Student: The target is the CRISPR-associated endoribonuclease Cas2 from Ferroacidibacillus organovorans: MAIGRSFYLICYDIRDQKRWRKCHKLLKSYGAPLQYSIFQCHLSKTTMSKLRWELSVIFAEEDSLLIAPIHDADVNRIVQWNVKNIIEKKEDRFKLF

The starting design is an 84-residue minibinder: SSSEEEVEFFLTIIRIFERHLLELFSGNEEKQRQARRQFNELRREARKNRRNFRRYIRFFIRYILALARGNFVSYEEFLRRELS

This is the structural model for those sequences.
Amino acid sequence: MAIGRSFYLICYDIRDQKRWRKCHKLLKSYGAPLQYSIFQCHLSKTTMSKLRWELSVIFAEEDSLLIAPIHDADVNRIVQWNVKNIIEKKEDRFKLF
Amino acid sequence: SSSEEEVEFFLTIIRIFERHLLELFSGNEEKQRQARRQFNELRREARKNRRNFRRYIRFFIRYILALARGNFVSYEEFLRRELS
């Protein structure tokens, strides 16, 4: 039951490369990269809260973070972009059983 | 093809943040008007499809934060200050 999941856009500007890599790795466990330092996630409020806390552990005061729910009007554009990228990059899809 | 898709992607990102900032400034018609002006300029910059948005995405993030604080400078001026 996927009640209460929303699509989120997560944008970050991290000034240290080590912290940047930690953030990127963390976000890959929750969602998919769309561009440099921009992720799309499909998460419940509870899972988003956990992610926000984990990001706060990584971030320094000089870093910037934007988290935005994606309005229904924009969801199809973002979701279709993400699906195209996933399809083009996932060769393991040939194993759909 | 990929250039047009990339521009469309950034236009969508701009729209997402525009909606949120206009909601943030609900009840303040002047700030909403200023925000709309700056988002229109952002869309024009994104459509140029030069090296701006992709290369300087970190400045876009900081710019959105500046707009949220009510600092309505143009993106071009913001970049000039950040790069000086």

How does it sit?

Tutor: Binder helix 1 lays F9, I13, I16 and F17 across a largely hydrophobic surface that includes target L9, L66 and I78. Helix 3 adds contacts around target C11, D13 and L66, and salt bridges line the edges. All structures and outcomes here come from prediction, and none is confirmed by experiment.

Student: What does I13->T/R19->Q do? I13 packs against target L9, while R19 touches target H71 and pairs with D74.

Tutor: It ranks worse than the start. T13 hardly reaches target L9, and Q19 hydrogen-bonds to H71 but gives up the salt bridge. Either loss could be responsible.

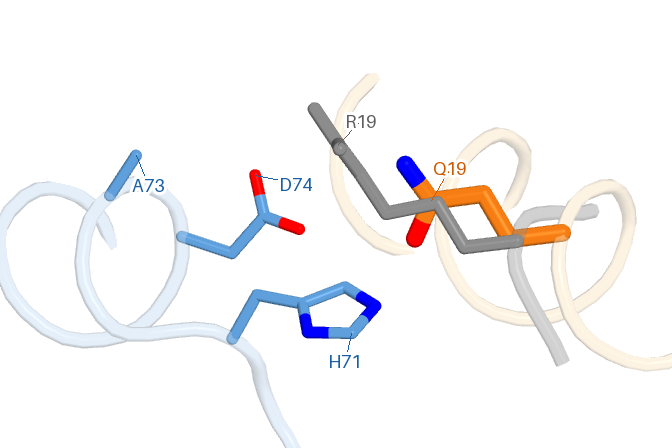
R19->Q near target H71 and D74, with the old side chain gray, the new one orange and target residues blue. Dashes in these pictures mark polar contacts in a single prediction; some don't hold up in repeat predictions, and the text doesn't count them.

Student: And F10->Y/R62->Y? F10 grazes target Q35, and R62 pairs with target D13 close to the like-charged target R15.

Tutor: Predicted affinity is essentially unchanged, so the starting design stays. The pose shifts, Y10 hydrogen-bonds to target Q35, and Y62 rests on D13. These gains may offset the lost salt bridge and some lost packing by binder F9.

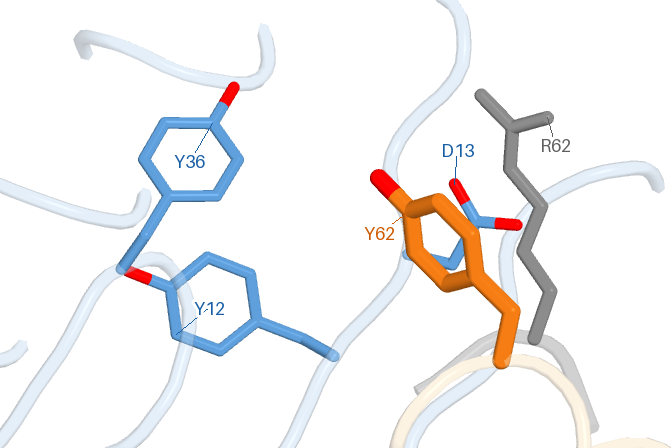
R62->Y near target Y12, D13 and Y36, with the old binder overlaid on the new pose.

Student: What about E6->R/I64->K? E6 brushes target Q35 and W81, and I64 lies against target L66.

Tutor: That ranks far worse, with no reliable pose to inspect. A charge beside the target's leucine may be costly, but so might the charge reversal.

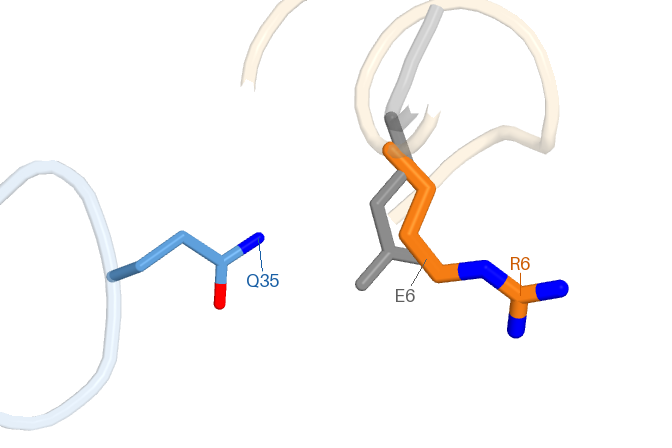
E6->R near target Q35, overlaid on the earlier pose.

Student: In F17->Y/R69->K, F17 sits among target L9, C11, L66 and A68, while R69 has no consistent partner.

Tutor: Predicted affinity rises sharply, making this the best design so far. Y17 keeps that packing and hydrogen-bonds to the backbone of target L9, C11 and L66, while K69 bonds to target S64. Either mutation could supply the gain, and both carry forward.

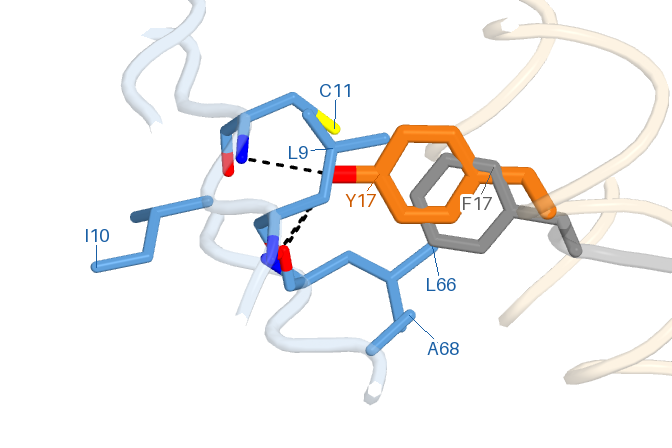
F17->Y among target L9, C11, L66 and A68.

Student: How does E5->Q/T12->V fare? E5 now lies near the like-charged target E88, and T12 touches target R77.

Tutor: It is predicted to destabilize the complex greatly. Q5 hydrogen-bonds to target E88 and V12 still touches R77, which hardly explains the drop. Indirect losses may matter, including F9's contact with target I78 and one of Y17's backbone bonds.

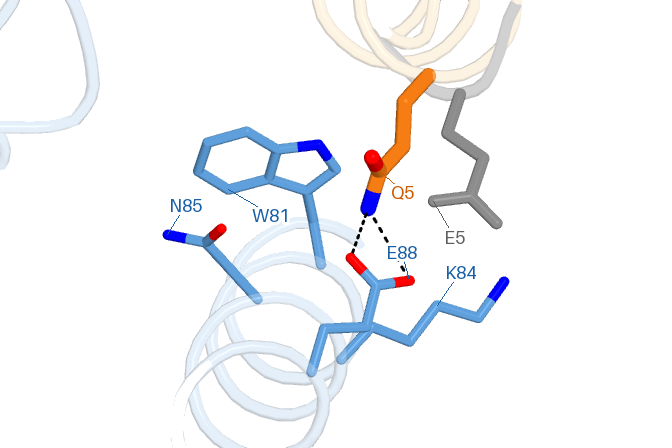
E5->Q near target W81, K84 and E88.

Student: Take F10->Y/R58->H. F10 now packs against target I38, and R58 against target Y36.

Tutor: This ranks far below the best design so far. H58 still meets target Y36, but Y10 leaves I38 and only skims Q35. That lost packing may contribute, though Y10 appeared earlier without a net penalty.

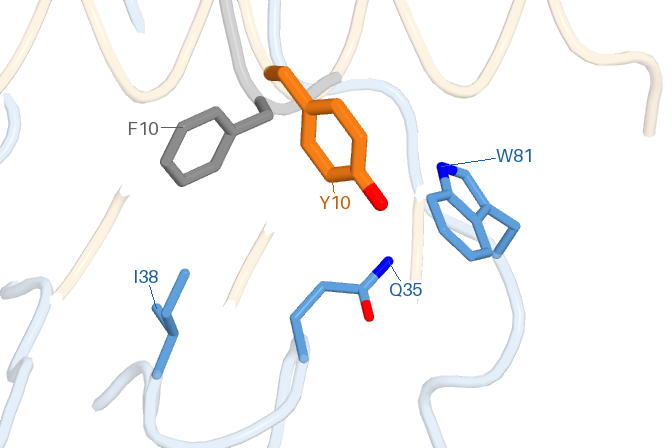
F10->Y near target Q35, I38 and W81.

Student: What of E5->H/F53->W, with E5 near target E88 and F53 just reaching target Q35?

Tutor: Predicted affinity falls. H5 settles against target K84 and W53 against Q35, so the contacts offer no clear explanation.

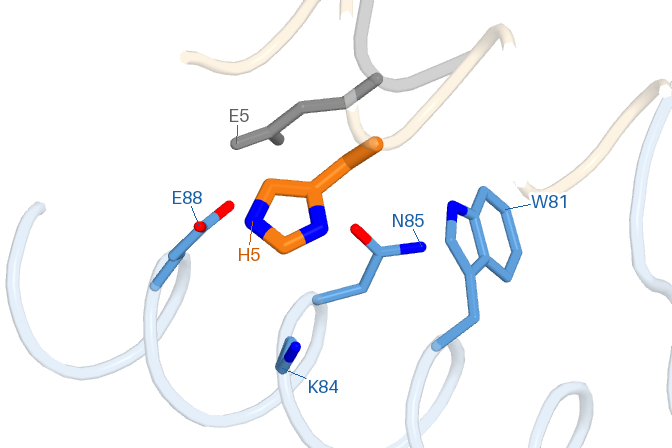
E5->H near target W81, K84 and E88.

Student: Then R19->D/R54->I? R19 rests on target H71, and R54 makes no lasting contact.

Tutor: It ranks much worse, and the binder's placement becomes uncertain. D19 would put a negative charge near target D74, so repulsion is plausible, although I54 may contribute.

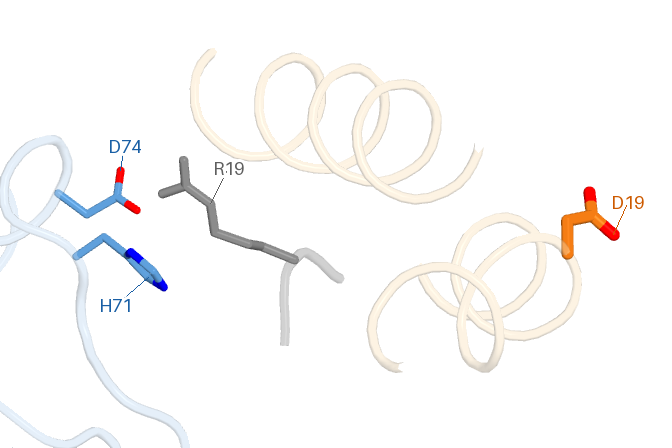
R19->D near target H71 and D74, overlaid on the earlier pose.

Student: Consider F9->R/I61->Y. F9 touches target L34, Q35, I78 and W81, and I61 touches target I38.

Tutor: The pair is predicted to destabilize the complex. Y61 adds contacts with target C11 and Q35. R9 bonds to the backbone of target L34 but packs only against W81, probably a poor substitute for a ring filling this hydrophobic site.

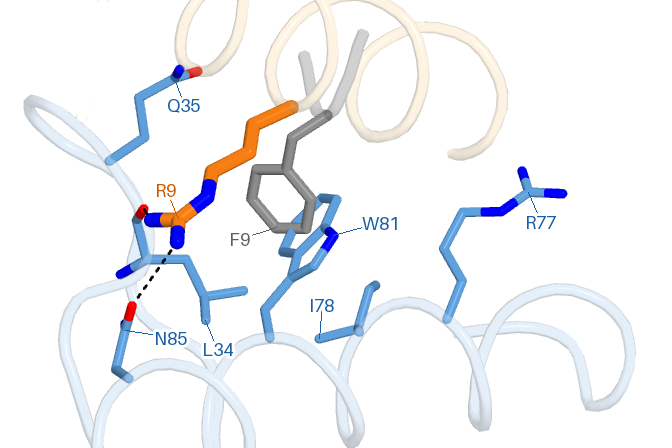
F9->R among target L34, Q35, I78 and W81.

Student: And F9->I/R19->L, replacing that same ring and the arginine on target H71?

Tutor: Predicted affinity falls steeply. I9 scarcely reaches target W81, and L19 finds no regular partner. Hydrophobicity alone seems insufficient without the right shape and reach.

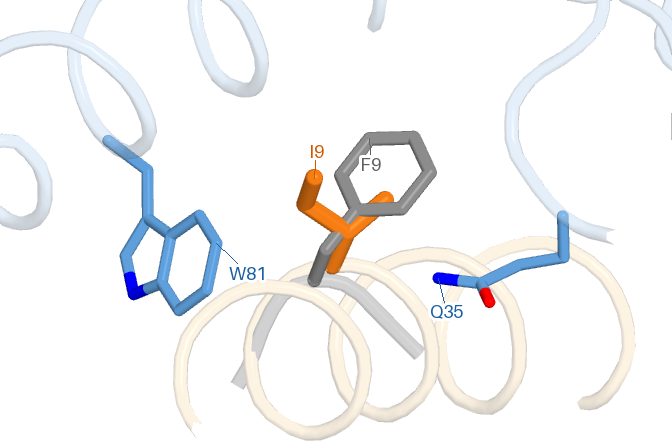
F9->I near target Q35 and W81, with the old binder overlaid on the new pose.

Student: What happens with T12->V/Y17->F? T12 touches target R77, and Y17 has its packing and backbone bonds around target L9, C11 and L66.

Tutor: The design ranks worse. V12 moves to target I78, while F17 keeps the packing without the hydrogen bonds. Either change could account for it.

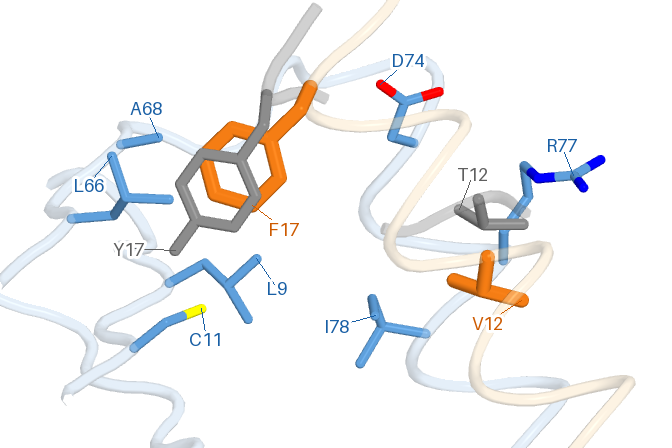
Y17->F/T12->V near target L9, C11, L66, R77 and I78.

Student: How about F9->L/Y17->F, changing the ring beside target W81 and the tyrosine bonded to the target backbone?

Tutor: Here predicted affinity drops. F17 again packs without bonding, and binder L9 keeps only target W81 of its four partners. Poorer filling of that site is a plausible cause, though it is not isolated.

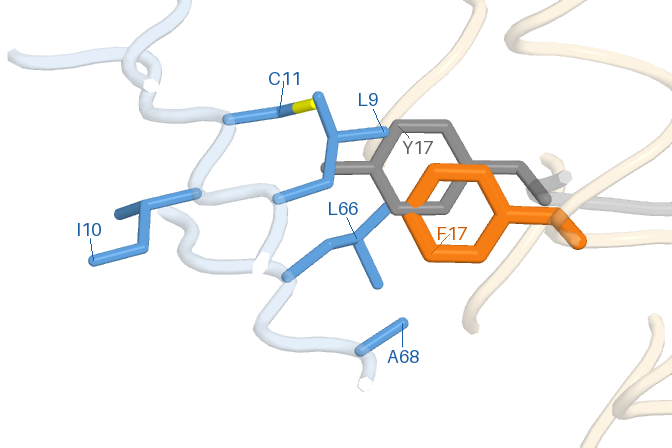
Y17->F among target L9, C11, L66 and A68.

Student: In F9->L/H20->V, the same F9 changes along with H20, which bonds to the backbone of target I67 and touches A68 and P69.

Tutor: It ranks far worse and yields no dependable pose. Valine's side chain cannot make that hydrogen bond, so two anchors may be weakened together.

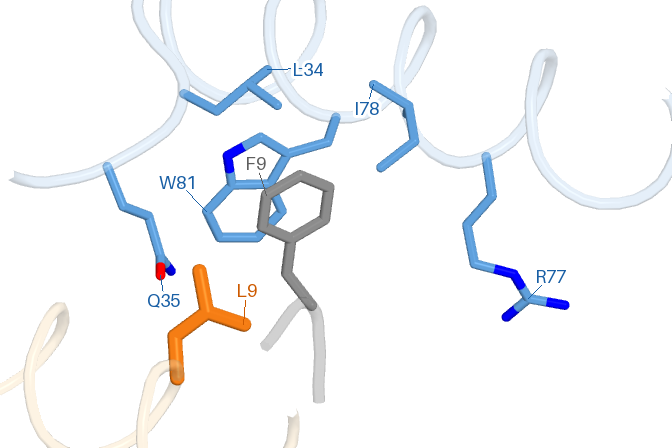
F9->L near target L34, Q35, I78 and W81, overlaid on the earlier pose.

Student: What does Y17->F/I57->L give? Y17 bonds to the target backbone, and I57 lies against target Q35.

Tutor: It is predicted to stabilize the complex and becomes the best design so far, with both mutations carried forward. F17 retains its packing, and L57 meets target Y36. Since the other designs restoring F17 rank worse, leucine's fit against that ring is the likelier source of the gain. The hydroxyl at position 17 is dispensable here.

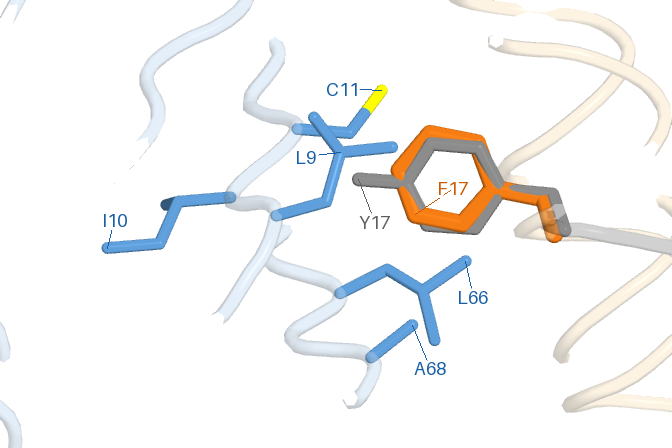
Y17->F beside target L9, C11, L66 and A68.

Student: And F17->V/I64->Y? F17 contacts target L9, C11, L66 and A68, while I64 now only grazes L66.

Tutor: Predicted affinity falls a long way. Y64 packs against target L66, but V17 keeps only that one neighbor, and H20 loses its backbone bond. Valine is probably too small to span the site.

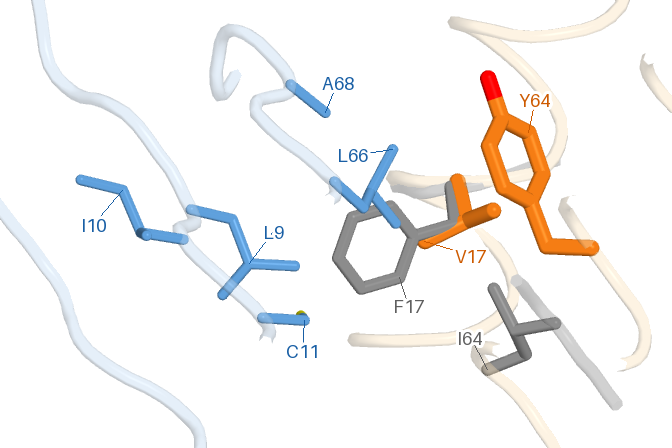
F17->V/I64->Y near target L9, C11, L66 and A68.

Student: What about E5->Q/F53->Y? E5 now forms a salt bridge with target K84, and F53 brushes target Q35.

Tutor: That ranks worse. Y53 gains a hydrogen bond to target Q35, but Q5 loses the salt bridge and F10 leaves Q35. Those losses may outweigh the gain.

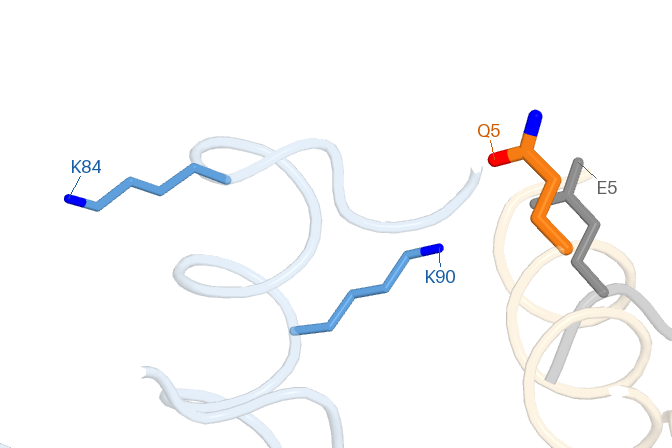
E5->Q near target K84 and K90.

Student: Take E5->Q/Q34->K, where E5 pairs with target K84 and binder Q34, on helix 2, has no stable contact.

Tutor: It is predicted to destabilize the complex strongly. K34 finds no partner, Q5 loses the salt bridge, and binder E6, F10 and L57 lose contacts with target Q35 or Y36. The missing charge may matter, although K34 could act indirectly.

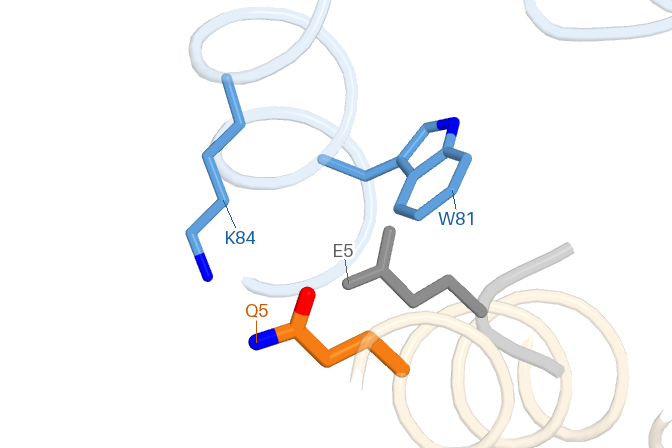
E5->Q near target W81 and K84.

Student: And S1->L/L21->F? S1 skims target W81, N85 and E88, and L21 packs against target L66.

Tutor: This ranks much worse. L1 meets target W81 and F21 stays on L66, but binder E6 and F10 lose their hold around target Q35 and I38. The bulkier residues may disturb how helix 1 sits.

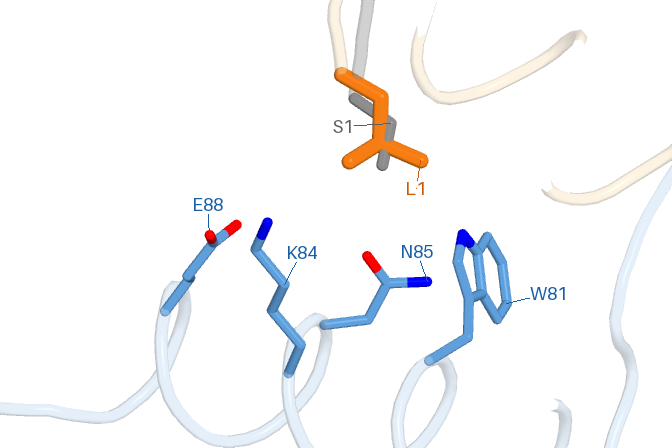
S1->L near target W81, K84, N85 and E88.

Student: Which design is best overall?

Tutor: The one from Y17->F/I57->L. It ranks far better than the start and has a confidently predicted interface. With position 17 restored, its net mutations are just I57->L/R69->K: SSSEEEVEFFLTIIRIFERHLLELFSGNEEKQRQARRQFNELRREARKNRRNFRRYLRFFIRYILALAKGNFVSYEEFLRRELS

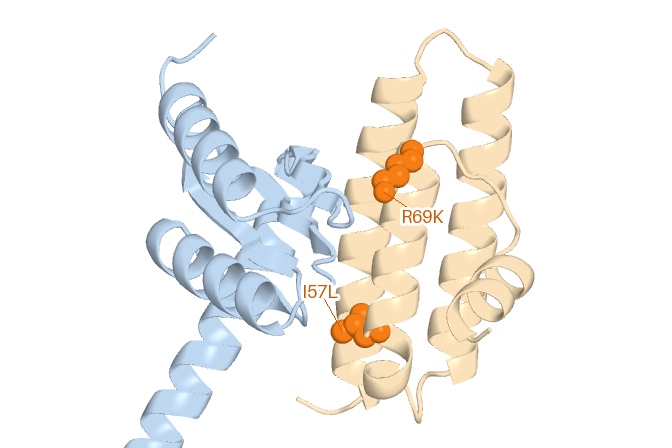
The final complex, with the target pale blue, the binder pale orange and side chains that differ from the start as orange spheres.

Student: So what does this target want from a binder?

Tutor: The predictions favor two aromatic anchors on helix 1: F9 against target L34, Q35, I78 and W81, and phenylalanine or tyrosine at 17 against target L9, C11, L66 and A68. Hydrophobic F10, I13 and I16 fill in around them. At the edges, they favor E5 opposite target K84, R19 by target H71 and D74, and H20 bonding to the target backbone. On helix 3, they favor L57 on target Y36 and K69 at target S64, with I61 and L65 packing near target C11.

They disfavor replacing either anchor with a nonaromatic residue, or removing the charge at 5 or 19. Extra contacts alone do not ensure higher predicted affinity. Because the mutations come in pairs, each single-position preference remains an inference.